Mutating an antibody Fv against Pseudomonas GrlR

The target was GrlR, a negative regulator from Pseudomonas, possibly just one domain of it.

Target sequence: MDNGIYEVNFRASTQDFGSGLIVIKDGSVNGGDAHFLYRGTLTGTDAGVTASISVEQWKAGNRSVVGITNYKVEFKGTIANGQLKLSGNVTDHPQLALTVTGRKVAEAA

Starting Fv: VH: EVKLVESGGGLVQPGGSLSLSCAASGFTFSDHRMTWVRQPPGKALEWLALISSKKMLYTTEYSASVKGRFTISRDNSQSILYLQMNALRAEDSATYYCTRQVYLDNGFGYWGQGTTLTVSS VL: DIQMTQSPASLSVSVGETVTITCRATKNIYIFLAWYQQKQGRSPQLLVYAASNLADGVPSRFSGSGSGTQFSLRINSLQSEDFGNYYCQHYVMFPWTFGGGTKLEIK

The two are predicted to dock like this:
């Protein structure tokens, strides 16, 4: 697993969202932005990685994928050379696709 | 003032190639996703392609009608959006629009005047 | 893919009348629908985004409503400059698709 602190950016069909930070350490993912927490797991596969991420509102605001404050996404993608690229759909909302890009900005403690 | 100006349209034979360009001004070009939309004469609008912002690493999306034949790209130093069109067909005849979404609105709030492509023998 | 069905295909109405145009999606698009106006020989212009929000500079006689799979654009007290073509478009997922359009003509 490529442990580290990553700056991440989210894309939906509807818009490019702002950035957030995540910490990847030993298969755990923890992070957030100004309004949402991201928590979950990341697992290596032969073809790359998968991640099961819960997104939960911690501060009221207007930015969400569809006005949903709590949701889960099953991501697939790659983490290599300090670069992260994931895509997936919101659980129970298959029209709501998310793409995440990220870069490693620091080592995890 | 946001301004988009398309150019490069013309008459092309079936199977031919043509590159369209869109000069952008009035905003920080690399911060915005950019889109091509077309409209055949007297017909509805059709979304073709999107290229994302710098933060999303300029990733692309294509409609099924053009995937594999058309390539969207951008020159962020000159603020120019491109559409390379190959293997052109008669059904590609249309007015082609360069568009930008309004950042908070997610609709196509900024449109160029369009450039016309005619594919005929 | 999500298809957009727009009705009616055309309307012939008089200045001062009220018009409603409808748009139906084949799948849930939540509120991620935009409306555009296109006058003959001109580029499209955004009227409404997120189903009900007016774009900057759009007169208050325009209003959008709906969610899920069924949406409407209402134009109160039509003006002569309102005649032209109207299109709906979803942007919930790729590919983005437009409705077939509604031609609004002077009676």
């Amino acid at each position: 697993m490529d442990n580290g602190i990553y700056e991440v950016n989210f894309r939906a069909s509807t818009q490019d969202f702002g950035s957030g930070l995540i910490v990847i350490k030993d298969g755990s993912v923890n992070g957030g932005d100004a309004h949402f927490l991201y928590r979950g797991t990341l697992t290596g596969t032969d073809a790359g990685v998968t991640a099961s991420i819960s997104v939960e509102q911690w501060k009221a605001g207007n930015r969400s994928v569809v006005g949903i404050t709590n949701y889960k996404v099953e991501f697939k993608g790659t983490i290599a050379n300090g670069q992260l690229k994931l895509s997936g759909n919101v659980t129970d909302h298959p029209q709501l696709a998310l793409t995440v890009t990220g870069r490693k900005v620091a080592e995890a403690a | 003032e946001v301004k988009l100006v398309e150019s490069g349209g013309g008459l092309v034979q079936p199977g031919g190639s043509l590159s369209l360009s869109c000069a952008a001004s009035g905003f920080t070009f690399s911060d915005h996703r950019m889109t091509w939309v077309r409209q055949p004469p007297g017909k509805a609008l059709e979304w073709l392609a999107l290229i994302s912002s710098k933060k999303m690493l300029y990733t692309t999306e294509y409609s099924a009608s053009v995937k594999g034949r058309f390539t969207i790209s951008r020159d962020n130093s000159q603020s120019i959006l491109y559409l390379q069109m190959n293997a052109l067909r008669a059904e590609d005849s249309a007015t082609y629009y360069c568009t930008r979404q309004v950042y908070l609105d997610n609709g196509f709030g900024y449109w160029g005047q369009g450039t016309t492509l005619t594919v005929s023998s | 893919d999500i298809q957009m069905t727009q009705s009616p295909a055309s309307l012939s109405v008089s200045v001062g009348e009220t018009v409603t145009i409808t748009c139906r999606a084949t799948k849930n698009i939540y509120i991620f629908l935009a409306w555009y106006q296109q006058k003959q020989g001109r580029s499209p212009q955004l009227l409404v985004y997120a189903a009900s929000n007016l774009a900057d500079g759009v007169p208050s006689r325009f209003s959008g409503s709906g969610s899920g799979t069924q949406f409407s654009l209402r134009i109160n007290s039509l003006q002569s400059e309102d005649f032209g073509n109207y299109y709906c478009q979803h942007y919930v997922m790729f590919p983005w698709t437009f409705g077939g359009g509604t031609k609004l003509e002077i009676k």

The site centred on the loop from Ala12 to Gly18, with neighbouring strands and the loops bearing Val66 and His93. Binder residues are marked HC (heavy chain) or LC (light chain) and numbered sequentially along each; unmarked residues are the target's. All structures and binding effects here were computed, and none is an experimental finding.

Step 1. HC Arg33Thr, HC Lys55Ser and LC Tyr91Gln came together. HC Arg33 had bonded to the Ala12 and Ser13 backbone and paired with Asp16, HC Lys55 had grazed Asn9, and LC Tyr91 had lain against Thr14. The variant was predicted to lose much affinity. It could not be placed reliably, and stripping contacts from the central loop was a plausible cause.

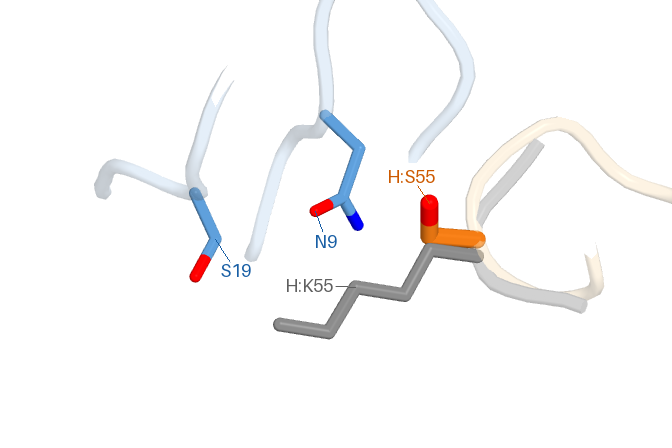
HC Lys55Ser overlaid on the earlier pose near Asn9 and Ser19, with the old side chain gray, the new orange and target residues blue. In every panel, a dashed line is a polar contact in that particular model; the text goes by what most predictions agree on, which may be fewer bonds.

Step 2. HC Phe108Arg changed a CDR-H3 residue with no steady target contact. Its predicted effect on binding was favorable, and it became the incumbent. The arginine made no steady contact either, but HC Leu104 now met Gln15, so the benefit may have come indirectly through loop shape.

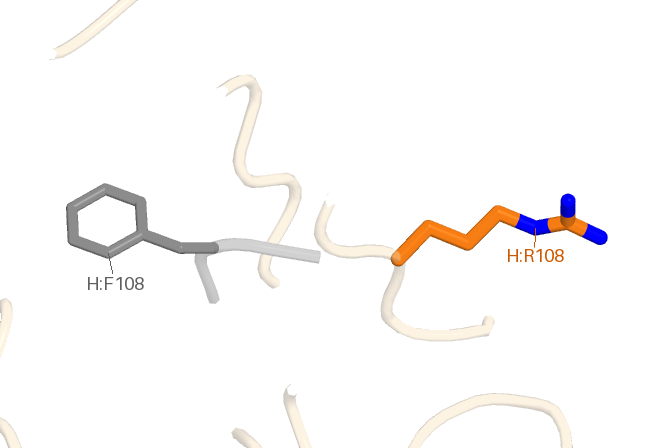
HC Phe108Arg, with the old binder overlaid on the new pose and no target residue close enough to draw.

Step 3. HC Ser53Asp, HC Thr59Lys and LC Tyr30Phe altered, respectively, a hydrogen-bond partner of Asp16, a residue skirting Arg11 and Lys85, and a hydrogen-bond partner of His93. This form was predicted to grip far less tightly. No trustworthy pose emerged; both new charges may have been repelled by like charges on the target.

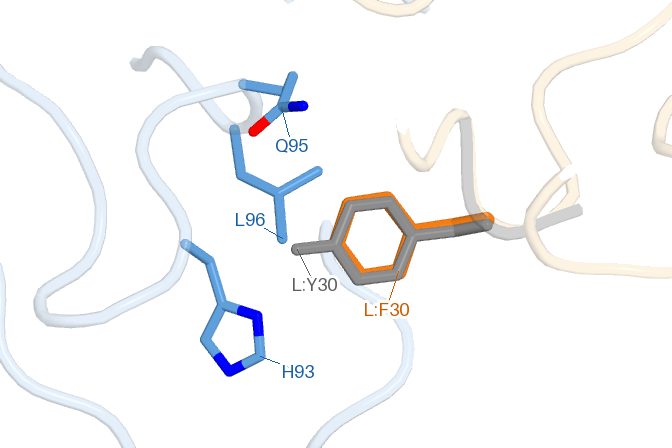
LC Tyr30Phe overlaid on the earlier pose, with His93, Gln95 and Leu96.

Step 4. HC Leu104Ile, LC Tyr91Phe and LC Phe94Asn replaced side chains resting on Gln15, Thr14 and Ser13, respectively. The variant lost affinity in the model. HC Ile104 added a backbone hydrogen bond to Gln15, but LC Asn94 lost its hold and the bonds around Ser13 were reshuffled, which perhaps outweighed it.

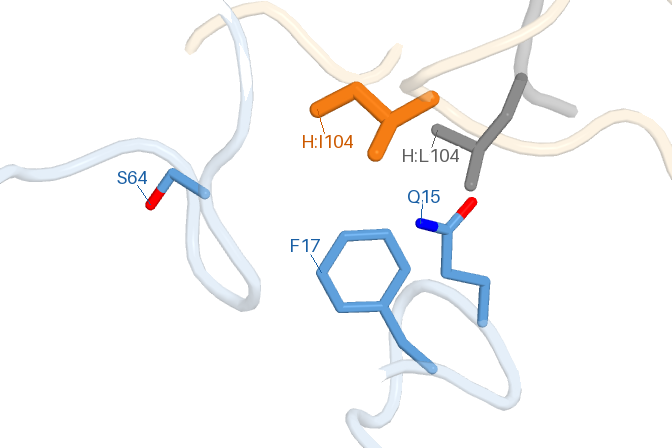
HC Leu104Ile with Gln15, Phe17 and Ser64.

Step 5. HC Ser53Arg replaced the CDR-H2 serine that hydrogen-bonded to Asp16. The computed effect was favorable, and the mutation was carried forward. The arginine formed a salt bridge with Asp16 and bonded to the Phe17 backbone. Its length and positive charge probably suited this acidic stretch with its accessible backbone.

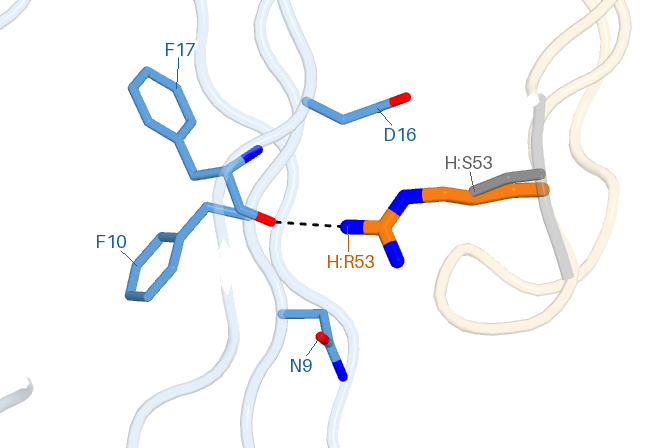
HC Ser53Arg with Asn9, Phe10, Asp16 and Phe17.

Step 6. HC Lys55Gln, HC Leu104Tyr and LC Tyr30Leu were combined. The lysine had paired with Glu7, the leucine had touched Gln15, and the tyrosine had bonded to His93. This form was predicted to grip more tightly and became the incumbent. The Glu7 and His93 bonds went, but HC Tyr104 covered Gln15 and Phe17, LC Leu30 nestled against His93, Gln95 and Leu96, and HC Arg53 reached the Phe10 backbone. Broader packing may have paid, though no single mutation could be credited.

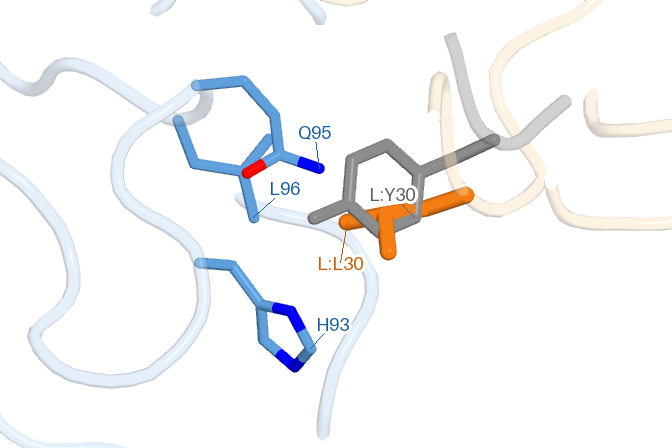
LC Tyr30Leu with His93, Gln95 and Leu96.

Step 7. HC Arg33Glu reversed the charge of the CDR-H1 residue that bonded to the Ala12 and Ser13 backbone and leaned on Asp16. The variant was predicted to lose much affinity, and its placement was unreliable. Glutamate cannot donate hydrogen bonds to backbone carbonyls, and Asp16 would likely repel it.

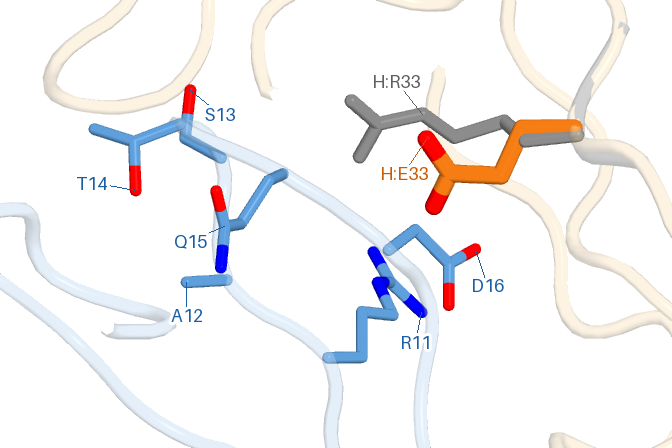
HC Arg33Glu overlaid on the earlier pose, with Arg11 through Asp16.

Step 8. HC Leu57Tyr, HC Tyr103Met and HC Asp105Glu changed a residue brushing Lys85 and Thr101, one brushing Thr14, and the salt-bridge partner of Arg63. The modelled effect was about neutral, and the incumbent stayed. HC Tyr57 bonded to Gln83 and lay on Thr101, while the Arg63 bridge disappeared. Either the changes offset each other or these contacts mattered little.

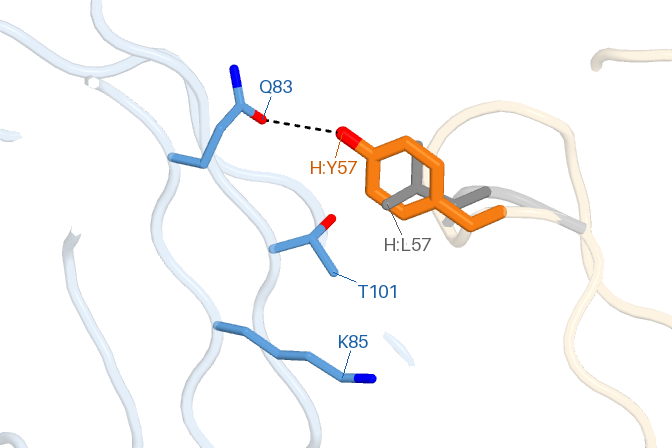
HC Leu57Tyr with Gln83, Lys85 and Thr101.

Step 9. HC Gln55Phe replaced a residue that touched Asn9 and bonded through its backbone to Thr101. This form was expected to grip less tightly. The ring spread over Glu7, Val8 and Asn9, but HC Arg53 lost its bond to Phe10. A bulky hydrophobe on this largely polar patch may have disturbed its neighbour.

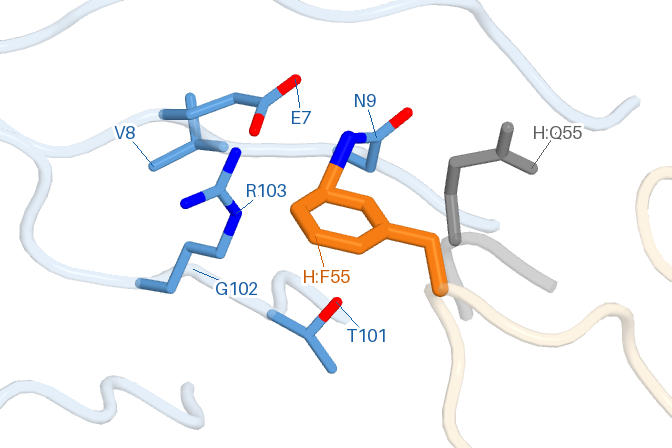
HC Gln55Phe with Glu7, Val8, Asn9 and Thr101.

Step 10. HC Arg53Ser and HC Gln55Lys restored starting residues, alongside HC Asp105Gly. The arginine had engaged Phe10 and Asp16 through Gly18, the glutamine Asn9, and the aspartate Arg63. The variant lost predicted affinity. HC Ser53 held only Asp16, HC Lys55 kept the glutamine's contacts, and HC Gly105 had no steady partner. Given step 5, losing the arginine was the likeliest cause.

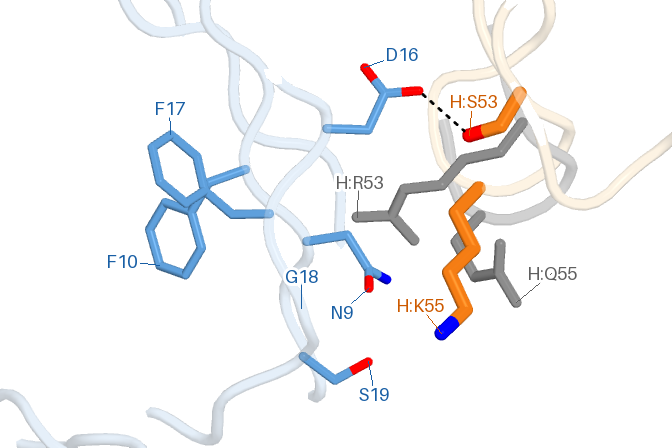
HC Arg53Ser and HC Gln55Lys with Asn9, Phe10, Asp16 and Phe17.

Step 11. HC Arg53His, HC Gln55Thr and LC Tyr91Leu altered the partners of Asp16, Asn9 and Thr14, respectively. The predicted effect was severely detrimental. The histidine retained only contact with Phe17, and the other new residues scarcely reached the target. Shorter side chains seemed to loosen both chains' hold.

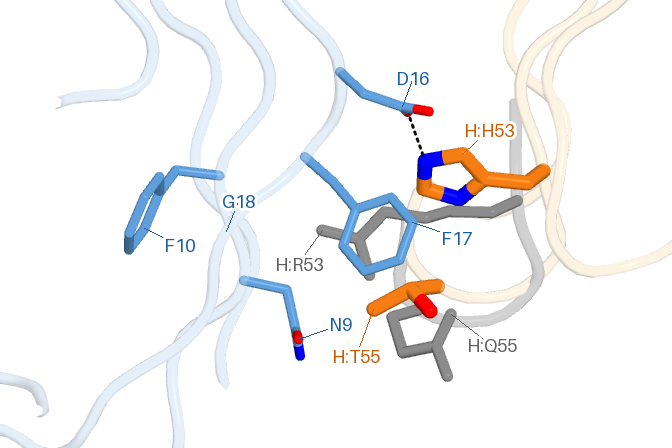
HC Arg53His and HC Gln55Thr with Asn9, Asp16 and Phe17.

Step 12. HC Tyr104Trp, LC Val92Ile and LC Phe94Ser changed residues lying on Gln15 and Phe17, on Gln95, and on Ser13, respectively. This form gripped far less tightly in the model. The tryptophan traded Phe17 for Arg63 and LC Ile92 gained contacts, but LC Ser94 let go, and HC Arg33 and LC Tyr91 lost their bonds to Ser13. As in step 4, removing the LC Phe94 ring may have unsettled that region.

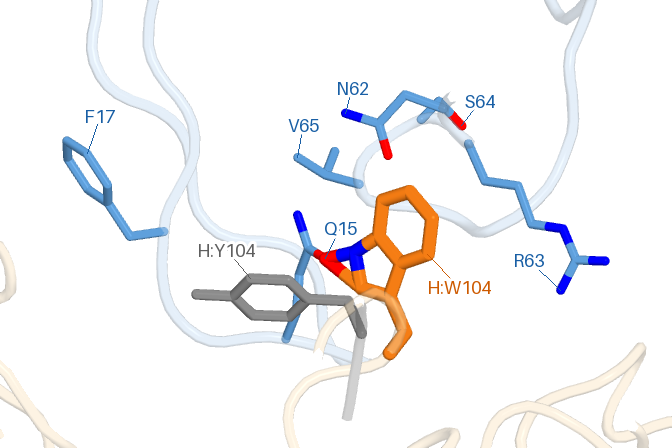
HC Tyr104Trp with Gln15, Phe17 and Arg63.

Step 13. LC Tyr91Leu, alone this time, replaced the CDR-L3 residue that lay against Thr14 and bonded through its backbone to Ser13. The variant was predicted to lose much affinity. Leucine only grazed both, and LC Met93 lost Ser13 and Gln95. The tyrosine probably both covered Thr14 and positioned its own loop, and its loss could account for much of step 11.

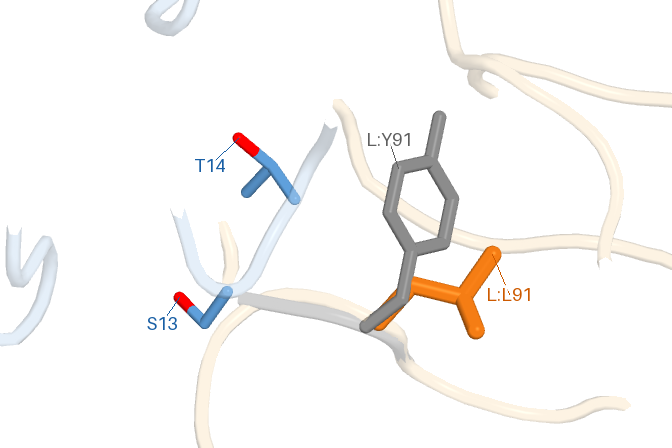
LC Tyr91Leu with Ser13 and Thr14.

Step 14. HC Arg33Tyr, HC Tyr104Gly and HC Asp105Asn replaced the residues holding the Ala12 and Ser13 backbone, Gln15 and Phe17, and Arg63, respectively. The computed effect was strongly detrimental. HC Tyr33 rested on Arg11 and Asp16 without the backbone bonds, and the other two largely disengaged. Both lost bonds and lost packing probably contributed.

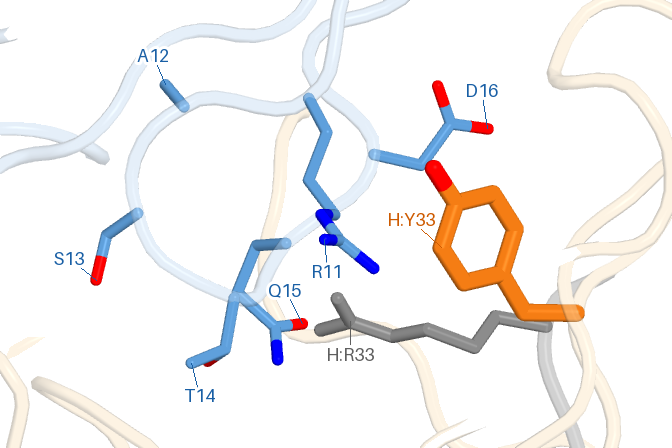
HC Arg33Tyr with Arg11 through Asp16.

Step 15. HC Arg53Thr, LC Tyr91Phe and LC Phe94Asp changed the residues engaging Asp16, Thr14 and Ser13, respectively. This form was predicted to grip far less tightly. No dependable pose was available to explain why, though all three positions had helped hold the central loop.

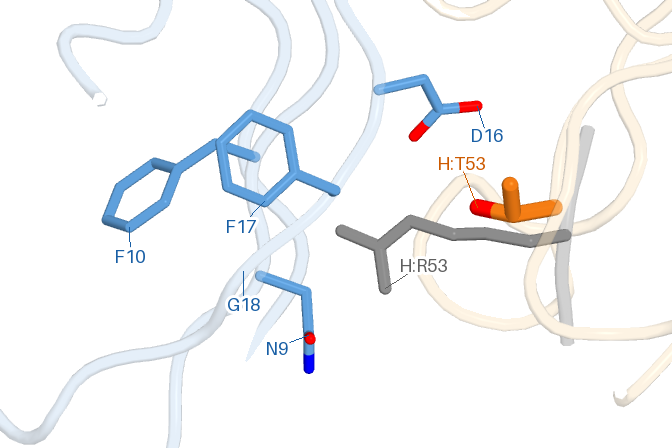
HC Arg53Thr overlaid on the earlier pose, with Phe10, Asp16, Phe17 and Gly18.

Step 16. HC Arg53Tyr replaced the arginine that paired with Asp16 and bonded to the Phe10, Asp16 and Gly18 backbone. The variant suffered a large loss of predicted affinity. Tyrosine touched Asp16 and bonded to the Phe17 backbone, but the salt bridge and wider network were gone. Bulk evidently could not substitute for the charged guanidinium group.

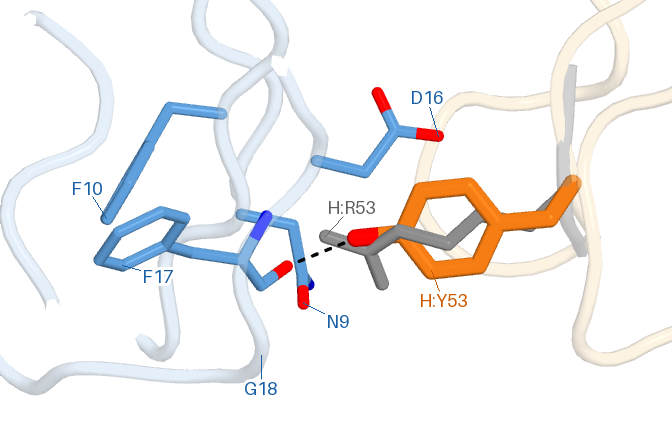
HC Arg53Tyr with Phe10, Asp16, Phe17 and Gly18.

The best design was the incumbent from step 6, carrying HC Ser53Arg, HC Lys55Gln, HC Leu104Tyr, HC Phe108Arg and LC Tyr30Leu. It was predicted to bind far better than the start, with moderate confidence in the modelled interface.

Final Fv: VH: EVKLVESGGGLVQPGGSLSLSCAASGFTFSDHRMTWVRQPPGKALEWLALISRKQMLYTTEYSASVKGRFTISRDNSQSILYLQMNALRAEDSATYYCTRQVYYDNGRGYWGQGTTLTVSS VL: DIQMTQSPASLSVSVGETVTITCRATKNILIFLAWYQQKQGRSPQLLVYAASNLADGVPSRFSGSGSGTQFSLRINSLQSEDFGNYYCQHYVMFPWTFGGGTKLEIK

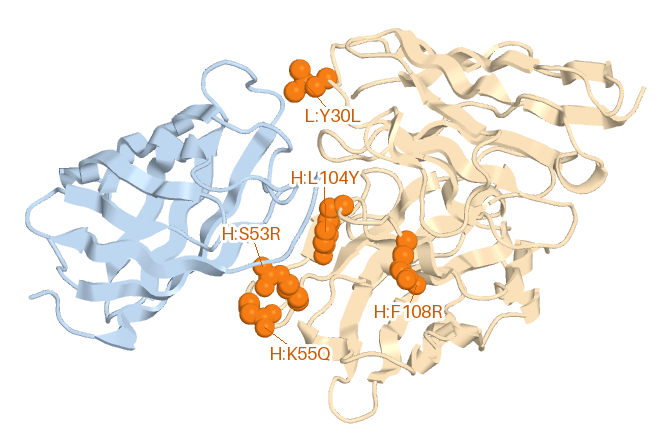
The final complex, with the target pale blue, the binder pale orange and side chains differing from the start as orange spheres.

The predictions favored a binder that held the Ala12 to Gly18 loop with both chains. They called for arginines at HC 33 and HC 53, offering hydrogen bonds to the target backbone and positive charge near Asp16, and for tyrosine at LC 91 against Thr14. Phenylalanine at LC 94 over Ser13, tyrosine at HC 104 over Gln15 and Phe17, leucine at LC 30 beside Leu96 and glutamine at HC 55 also fitted, although their support came mostly from combined mutations. Arginine at HC 108 helped without steady target contact. The predictions disfavored acidic residues near Asp16, tyrosine or short side chains at HC 53, phenylalanine at HC 55, and giving up the CDR-L3 rings at LC 91 and, less certainly, LC 94.